# Side-chain replacements in a minibinder for rat CEACAM3

A phenylalanine projects from a strand of the Ig-like V-type domain of rat CEACAM3, a cell adhesion molecule, offering its ring to the first helix of a 68-residue minibinder. All structures and outcomes described here come from computation, and none has been measured.

Target sequence: LLTIDPVPRHAAKGESVLLQVRNLPEDLRMFIWFKSVYTSQIFKIAEYSRAINYVFRGPAHSGRETVYTNGSLLLQDATEKDTGLYTLQIIYRNFKIETAHVQVSVHT

Starting binder: SEEKEGLLHFLLSLLVFLATGGTNEFLREQMEAAAKEAGKFKGNQAKIKKYKKFTADELSAELERVLQ

Backbone model:
Amino acid sequence: LLTIDPVPRHAAKGESVLLQVRNLPEDLRMFIWFKSVYTSQIFKIAEYSRAINYVFRGPAHSGRETVYTNGSLLLQDATEKDTGLYTLQIIYRNFKIETAHVQVSVHT
Amino acid sequence: SEEKEGLLHFLLSLLVFLATGGTNEFLREQMEAAAKEAGKFKGNQAKIKKYKKFTADELSAELERVLQ
């Protein structure tokens, strides 16, 4: 069962937040992180391709994010502007699409 | 290079879109965005037009060739 947990659940300004993904399926083709509940291109942070083991940055990438191959996303030096819902979208080898959301909370 | 990275991203996005039946709107949007970014380089424009005419099988073969 795929889960995403923010670590820490409530971050102070300047802290790093790990959007920790557990049980990412081995049979994925790619995943995409969005800074929004919406999956419009303007909110794309990054896209990972399993076929070439490569991360393509999207227009919402701030330069403070690191994508891990297990699906996790590290956001360094968090600010209040980073608070919100983030979306992980997974495309499986059989091309099924799964969508999951996680809340980032950054407090001053 | 940015030019080659953009074309590769487009190829991958197009393959995924076509392999899922060519009707998924989300995947179409991802593919078209990749095409737009890749097309900012003149050297890619003819290739983008060519690849859009490929079948999924032809794209898979092309991707394998490019990655070697």

That ring is target Phe95, initially met by binder Val16, Ala19 and Thr20. The same helix reaches target Glu47, Ile52, Tyr54 and Phe56, while the second helix lies against target Ile32, Phe34, Gln41, Lys44 and Gln89. Each step is compared with the baseline, the best design so far, and its replacements are kept only if it comes out ahead.

## Histidine 9 to leucine

Changing histidine 9 to leucine is predicted to impair binding. In the first helix, His9 hydrogen-bonds to target Glu47 and rests against target Phe56. The variant has no reliable modelled placement, possibly because leucine offers the carboxylate no polar partner.

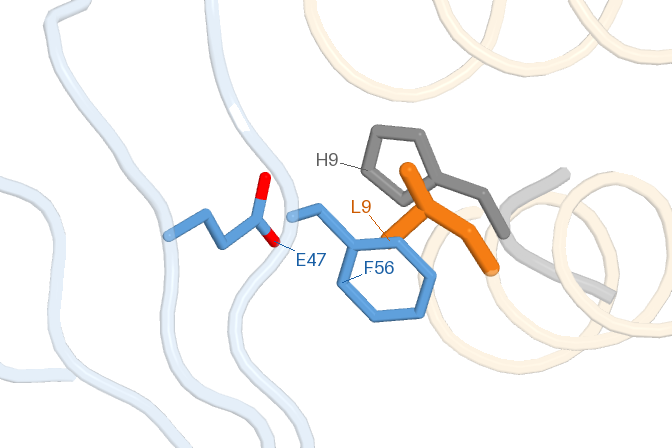
Histidine 9 (gray) to leucine (orange), with target Glu47 and Phe56 in blue. Dashes in these pictures mark polar contacts in a single prediction; only those that persist from model to model count as bonds in the text.

## Glutamine 30 to aspartate

With glutamine 30 to aspartate, the design comes out behind in the prediction. Gln30, in the second helix, hydrogen-bonds to target Lys44. Aspartate might seem to suit a lysine, but nearby target Glu47 could repel it. The variant's position is too uncertain to confirm this.

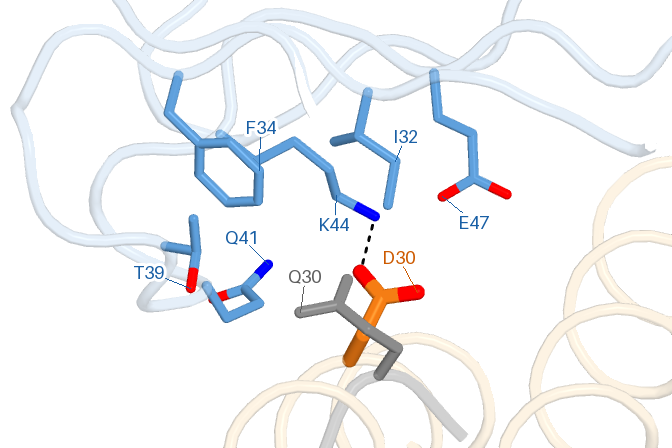
Glutamine 30 to aspartate near target Gln41, Lys44 and Glu47.

## Histidine 9 to arginine and asparagine 24 to serine

Pairing histidine 9 to arginine with asparagine 24 to serine leaves predicted binding about level. Binder Arg9 forms a salt bridge with target Glu47 but approaches the positive target Lys44, effects that may cancel. In the binder's loop, Ser24 gives up a marginal contact with target Ile97.

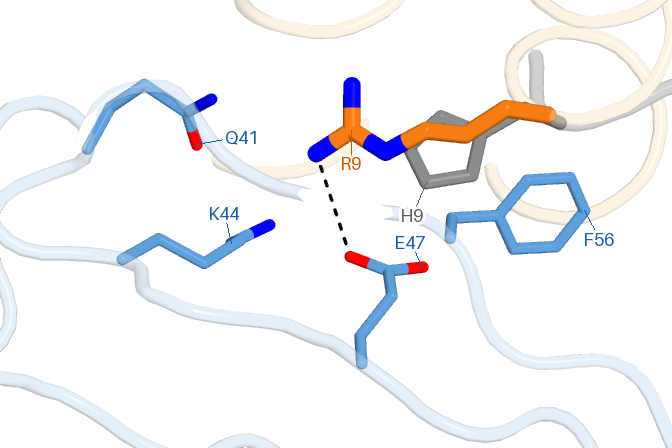
Histidine 9 to arginine beside target Lys44, Glu47 and Phe56.

## Leucine 12 to asparagine

The replacement of leucine 12 to asparagine is predicted to impair binding. Leu12 extends from the first helix onto target Ile52 and Phe56. A short amide may cover these hydrophobic groups poorly, though the variant gives no dependable structure to inspect.

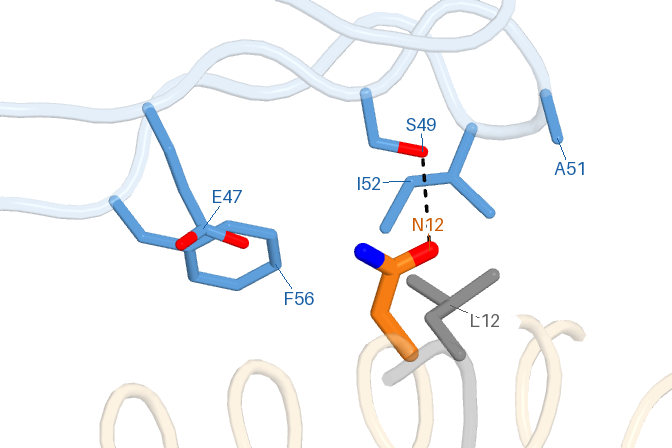
Leucine 12 to asparagine facing target Ser49, Ile52 and Phe56.

## Threonine 20 to tryptophan and asparagine 24 to methionine

Together, threonine 20 to tryptophan and asparagine 24 to methionine come out behind in the prediction. Binder Thr20 lies on target Phe95, and binder Asn24 grazes target Ile97. Crowding is plausible, but the new complex is poorly defined and neither replacement can be singled out.

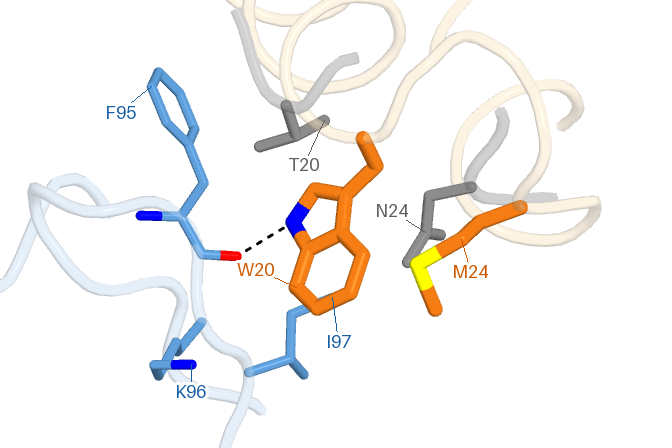
Threonine 20 to tryptophan and asparagine 24 to methionine near target Phe95 and Ile97.

## Leucine 8 to glutamate and alanine 33 to serine

Combining leucine 8 to glutamate with alanine 33 to serine is predicted to impair binding. Binder Leu8 covers target Ile52, and binder Ala33 meets target Gln41. The variant finds no convincing fit, and added polarity at either contact could be responsible.

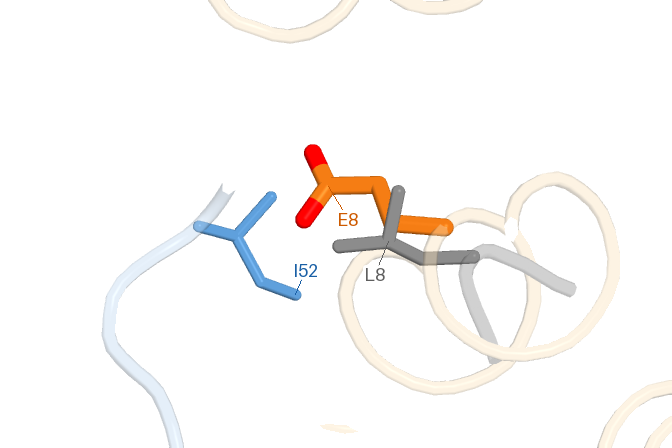
Leucine 8 to glutamate beside target Ile52.

## Leucine 27 to histidine

Changing leucine 27 to histidine puts the design behind in the prediction. Leu27, in the second helix, only brushes target Ile91, yet the variant cannot be placed reliably. So faint a contact does not explain the result.

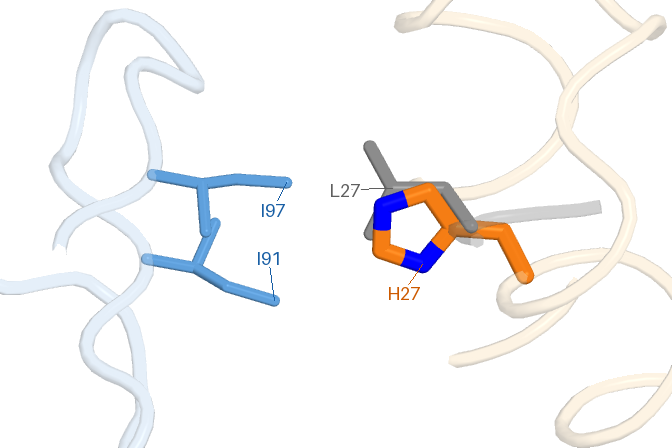
Leucine 27 to histidine near target Ile91 and Ile97.

## Glutamate 5 to arginine

Switching glutamate 5 to arginine is predicted to improve binding greatly, and this becomes the baseline. Early in the first helix, Glu5 hydrogen-bonds to target Tyr54 and touches both it and target Phe56, whereas Arg5 simply leans on Tyr54.

Elsewhere, binder Leu15 gains target Phe95, binder Val16 gains target Ile91, and binder Phe26 trades target Ile32 for Ser40. Binder Leu12 and Thr20 lose target Phe56 and Phe95, respectively. The benefit may come from this broader reseating, since arginine adds no contact of its own.

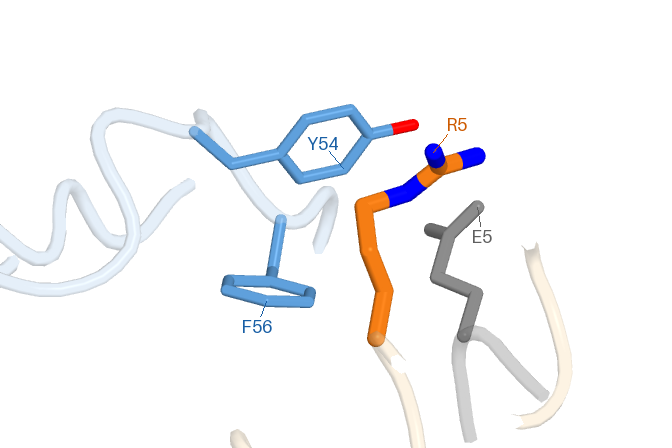
Glutamate 5 to arginine beside target Tyr54 and Phe56.

## Leucine 12 to proline

The step from leucine 12 to proline comes out behind in the prediction. Binder Leu12 now rests on target Met30, while proline makes no lasting contact, and binder His9 loses its packing against target Glu47. Lacking a backbone amide hydrogen, proline probably disturbs the helix.

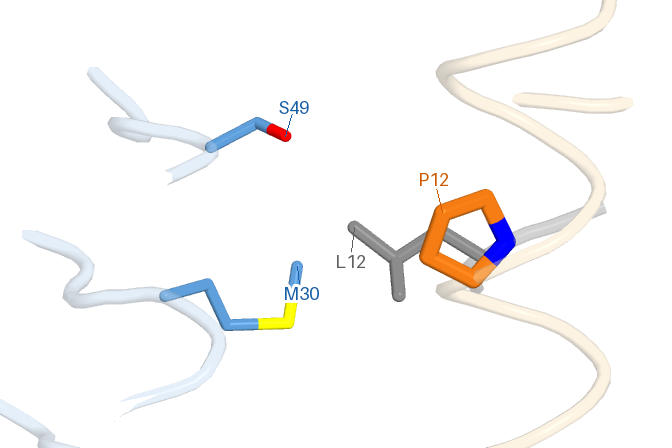
Leucine 12 to proline near target Met30 and Ser49.

## Glutamine 30 to methionine

Changing glutamine 30 to methionine makes little difference to predicted binding. The side chain exchanges its hydrogen bond to target Lys44 for nonpolar contact with the target's own Met30, suggesting that this bond is replaceable.

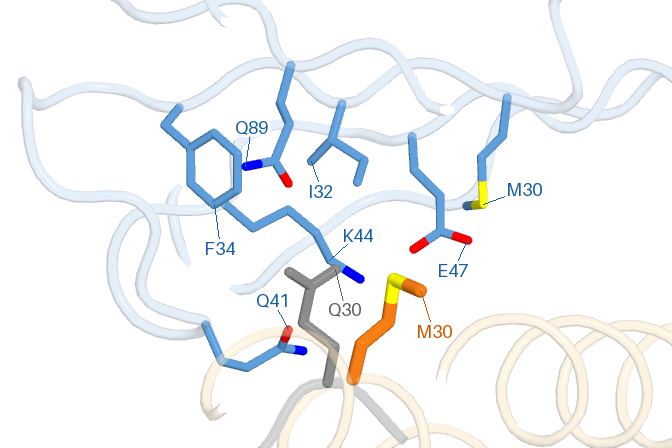
Binder glutamine 30 to methionine near target Met30, Lys44 and Glu47.

## Leucine 63 to phenylalanine

With leucine 63 to phenylalanine, the design comes out ahead in the prediction and becomes the baseline. Leu63, in the fourth helix, has no persistent target contact, but the ring reaches target Ala51 and Ile52, probably burying more hydrophobic surface. Binder Leu12 also gains target Arg29, and binder Thr20 regains target Phe95.

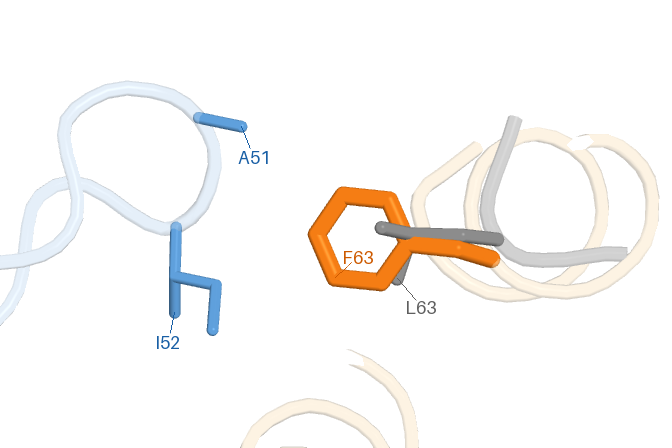
Leucine 63 to phenylalanine beside target Ala51 and Ile52.

## Valine 16 to aspartate and phenylalanine 26 to histidine

Making both valine 16 to aspartate and phenylalanine 26 to histidine is predicted to impair binding severely. Binder Asp16 forms a salt bridge with target Arg29 but loses target Ile91. Binder residue 26 leaves target Thr39 and Ser40 to hydrogen-bond with target Gln89. Burying a charge against target Phe95 may be costly, although the two effects cannot be separated.

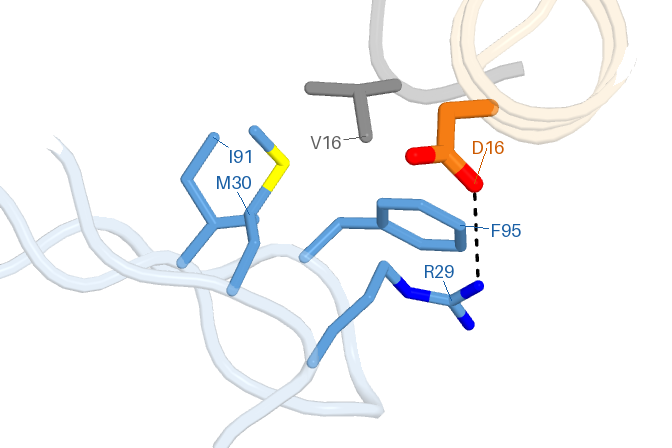
Valine 16 to aspartate among target Arg29, Ile91 and Phe95.

## Leucine 8 to arginine and valine 16 to alanine

A design carrying leucine 8 to arginine and valine 16 to alanine comes out far behind in the prediction. Binder Arg8 still touches target Ile52, but binder Ala16 falls short of target Ile91, and binder Leu15 leaves target Phe95. Thinner hydrophobic cover, the new charge, or both may be responsible.

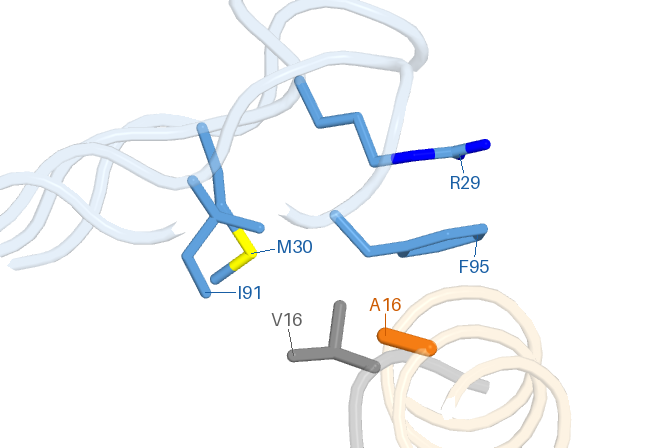
Valine 16 to alanine facing target Ile91 and Phe95.

## Valine 16 to tyrosine

After valine 16 to tyrosine, predicted binding is essentially unchanged. The ring keeps target Phe95 and exchanges target Ile91 for Arg29 and Met30. This wider coverage may offset the lost packing.

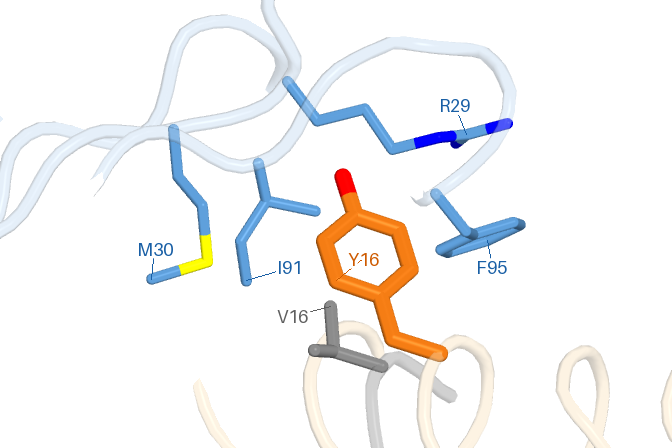
Valine 16 to tyrosine among target Arg29, Met30, Ile91 and Phe95.

## Threonine 20 to glycine

Reducing threonine 20 to glycine is predicted to impair binding. Contacts with target Phe95 and Ile97 disappear with the side chain, and glycine's flexibility may also loosen the end of the first helix.

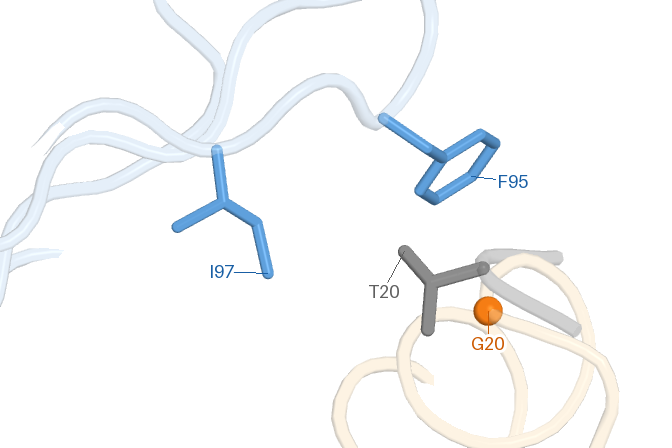
Threonine 20 to glycine beside target Phe95 and Ile97.

## Leucine 12 to alanine

Trimming leucine 12 to alanine leaves the prediction about even, despite lost contacts with target Arg29 and Met30. Bulk here appears dispensable in this baseline. Alanine favors helices, so the setbacks with asparagine and proline may owe more to their poor helix propensity.

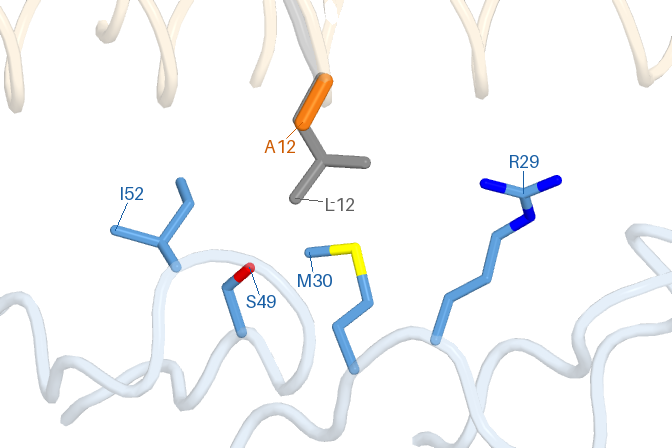
Leucine 12 to alanine near target Arg29 and Met30.

## Leucine 12 to glutamine and phenylalanine 26 to serine

Jointly, leucine 12 to glutamine and phenylalanine 26 to serine are predicted to improve binding, and both enter the baseline. Binder Gln12 retains target Met30 and adds a hydrogen bond to target Ser49. Where binder Phe26 lies against the target loop at Thr39 and Ser40, serine hydrogen-bonds to the side chain and backbone of Thr39. Satisfying these polar groups plausibly helps, but the credit belongs to the pair.

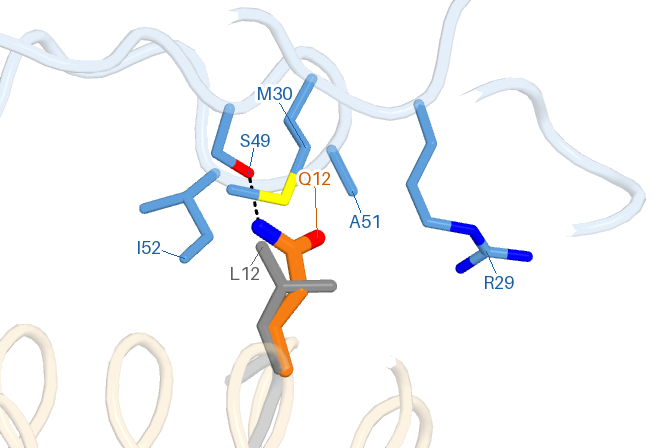
Leucine 12 to glutamine beside target Met30 and Ser49.

## Glutamine 30 to asparagine

Shortening glutamine 30 to asparagine holds predicted binding steady. Binder Gln30 now only rests against target Lys44, while asparagine hydrogen-bonds to target Lys44 and Glu47. These bonds may merely repay the cost of displacing water.

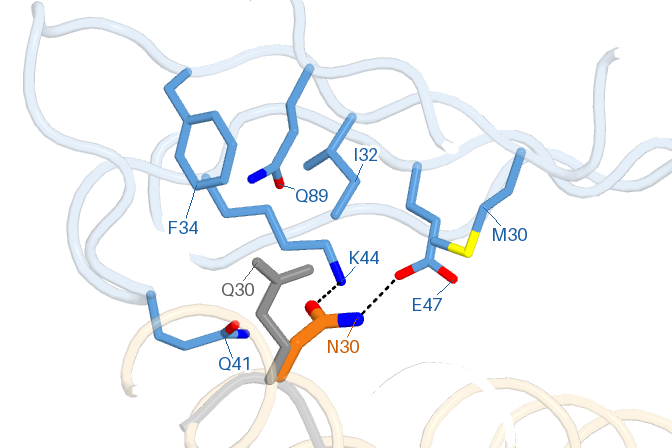
Glutamine 30 to asparagine near target Lys44 and Glu47.

## Glutamate 29 to isoleucine

Changing glutamate 29 to isoleucine comes out level in the prediction. From the second helix, Glu29 hydrogen-bonds to target Ser40 and the backbone of target Gln41. Isoleucine instead lies against Gln41, as does binder Gln30, perhaps compensating for those bonds and for one lost between binder Ser26 and target Thr39.

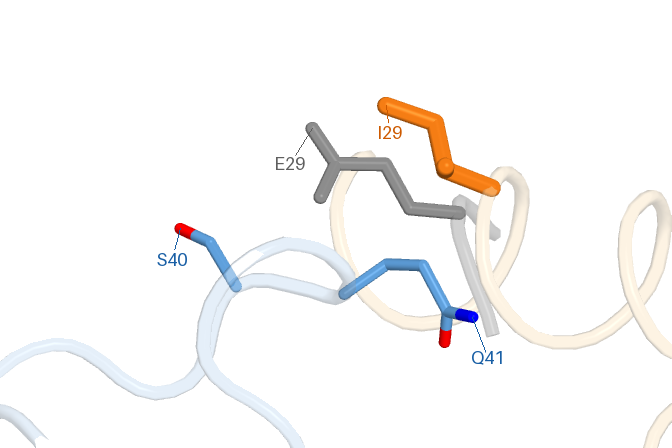
Glutamate 29 to isoleucine beside target Ser40 and Gln41.

## The resulting design and the target's preferences

The best design comes out far ahead of the start in the prediction, with a confidently modelled interface. It carries glutamate 5 to arginine, leucine 12 to glutamine, phenylalanine 26 to serine and leucine 63 to phenylalanine.

Final binder: SEEKRGLLHFLQSLLVFLATGGTNESLREQMEAAAKEAGKFKGNQAKIKKYKKFTADELSAEFERVLQ

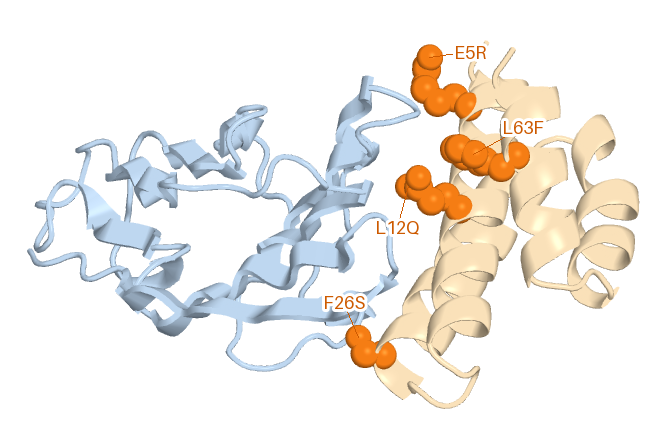
The final complex, with the target pale blue, the binder pale orange and side chains that differ from the start as orange spheres.

The predictions favor covering two hydrophobic patches. Binder Leu15, Val16, Ala19 and Thr20 surround target Phe95, with Val16 also reaching target Ile91 and tyrosine tolerated in its place. Binder Leu8, Phe63 and Leu67 cover target Ala51 and Ile52, where an aromatic ring at position 63 outreaches leucine.

They also favor binder Arg5 against target Tyr54 and a hydrogen-bond donor at binder position 9 for target Glu47. Binder Gln12 and Ser26 do well as a pair, engaging target Ser49 and Thr39, while binder positions 29 and 30 accept either polar or nonpolar side chains.

In the binder, the predictions disfavor leucine at 9, histidine at 27, aspartate at 30, and poor helix formers at 12 or 20. Charge at 8, aspartate or alanine at 16, and tryptophan at 20 also deserve caution, although each appears only alongside another replacement.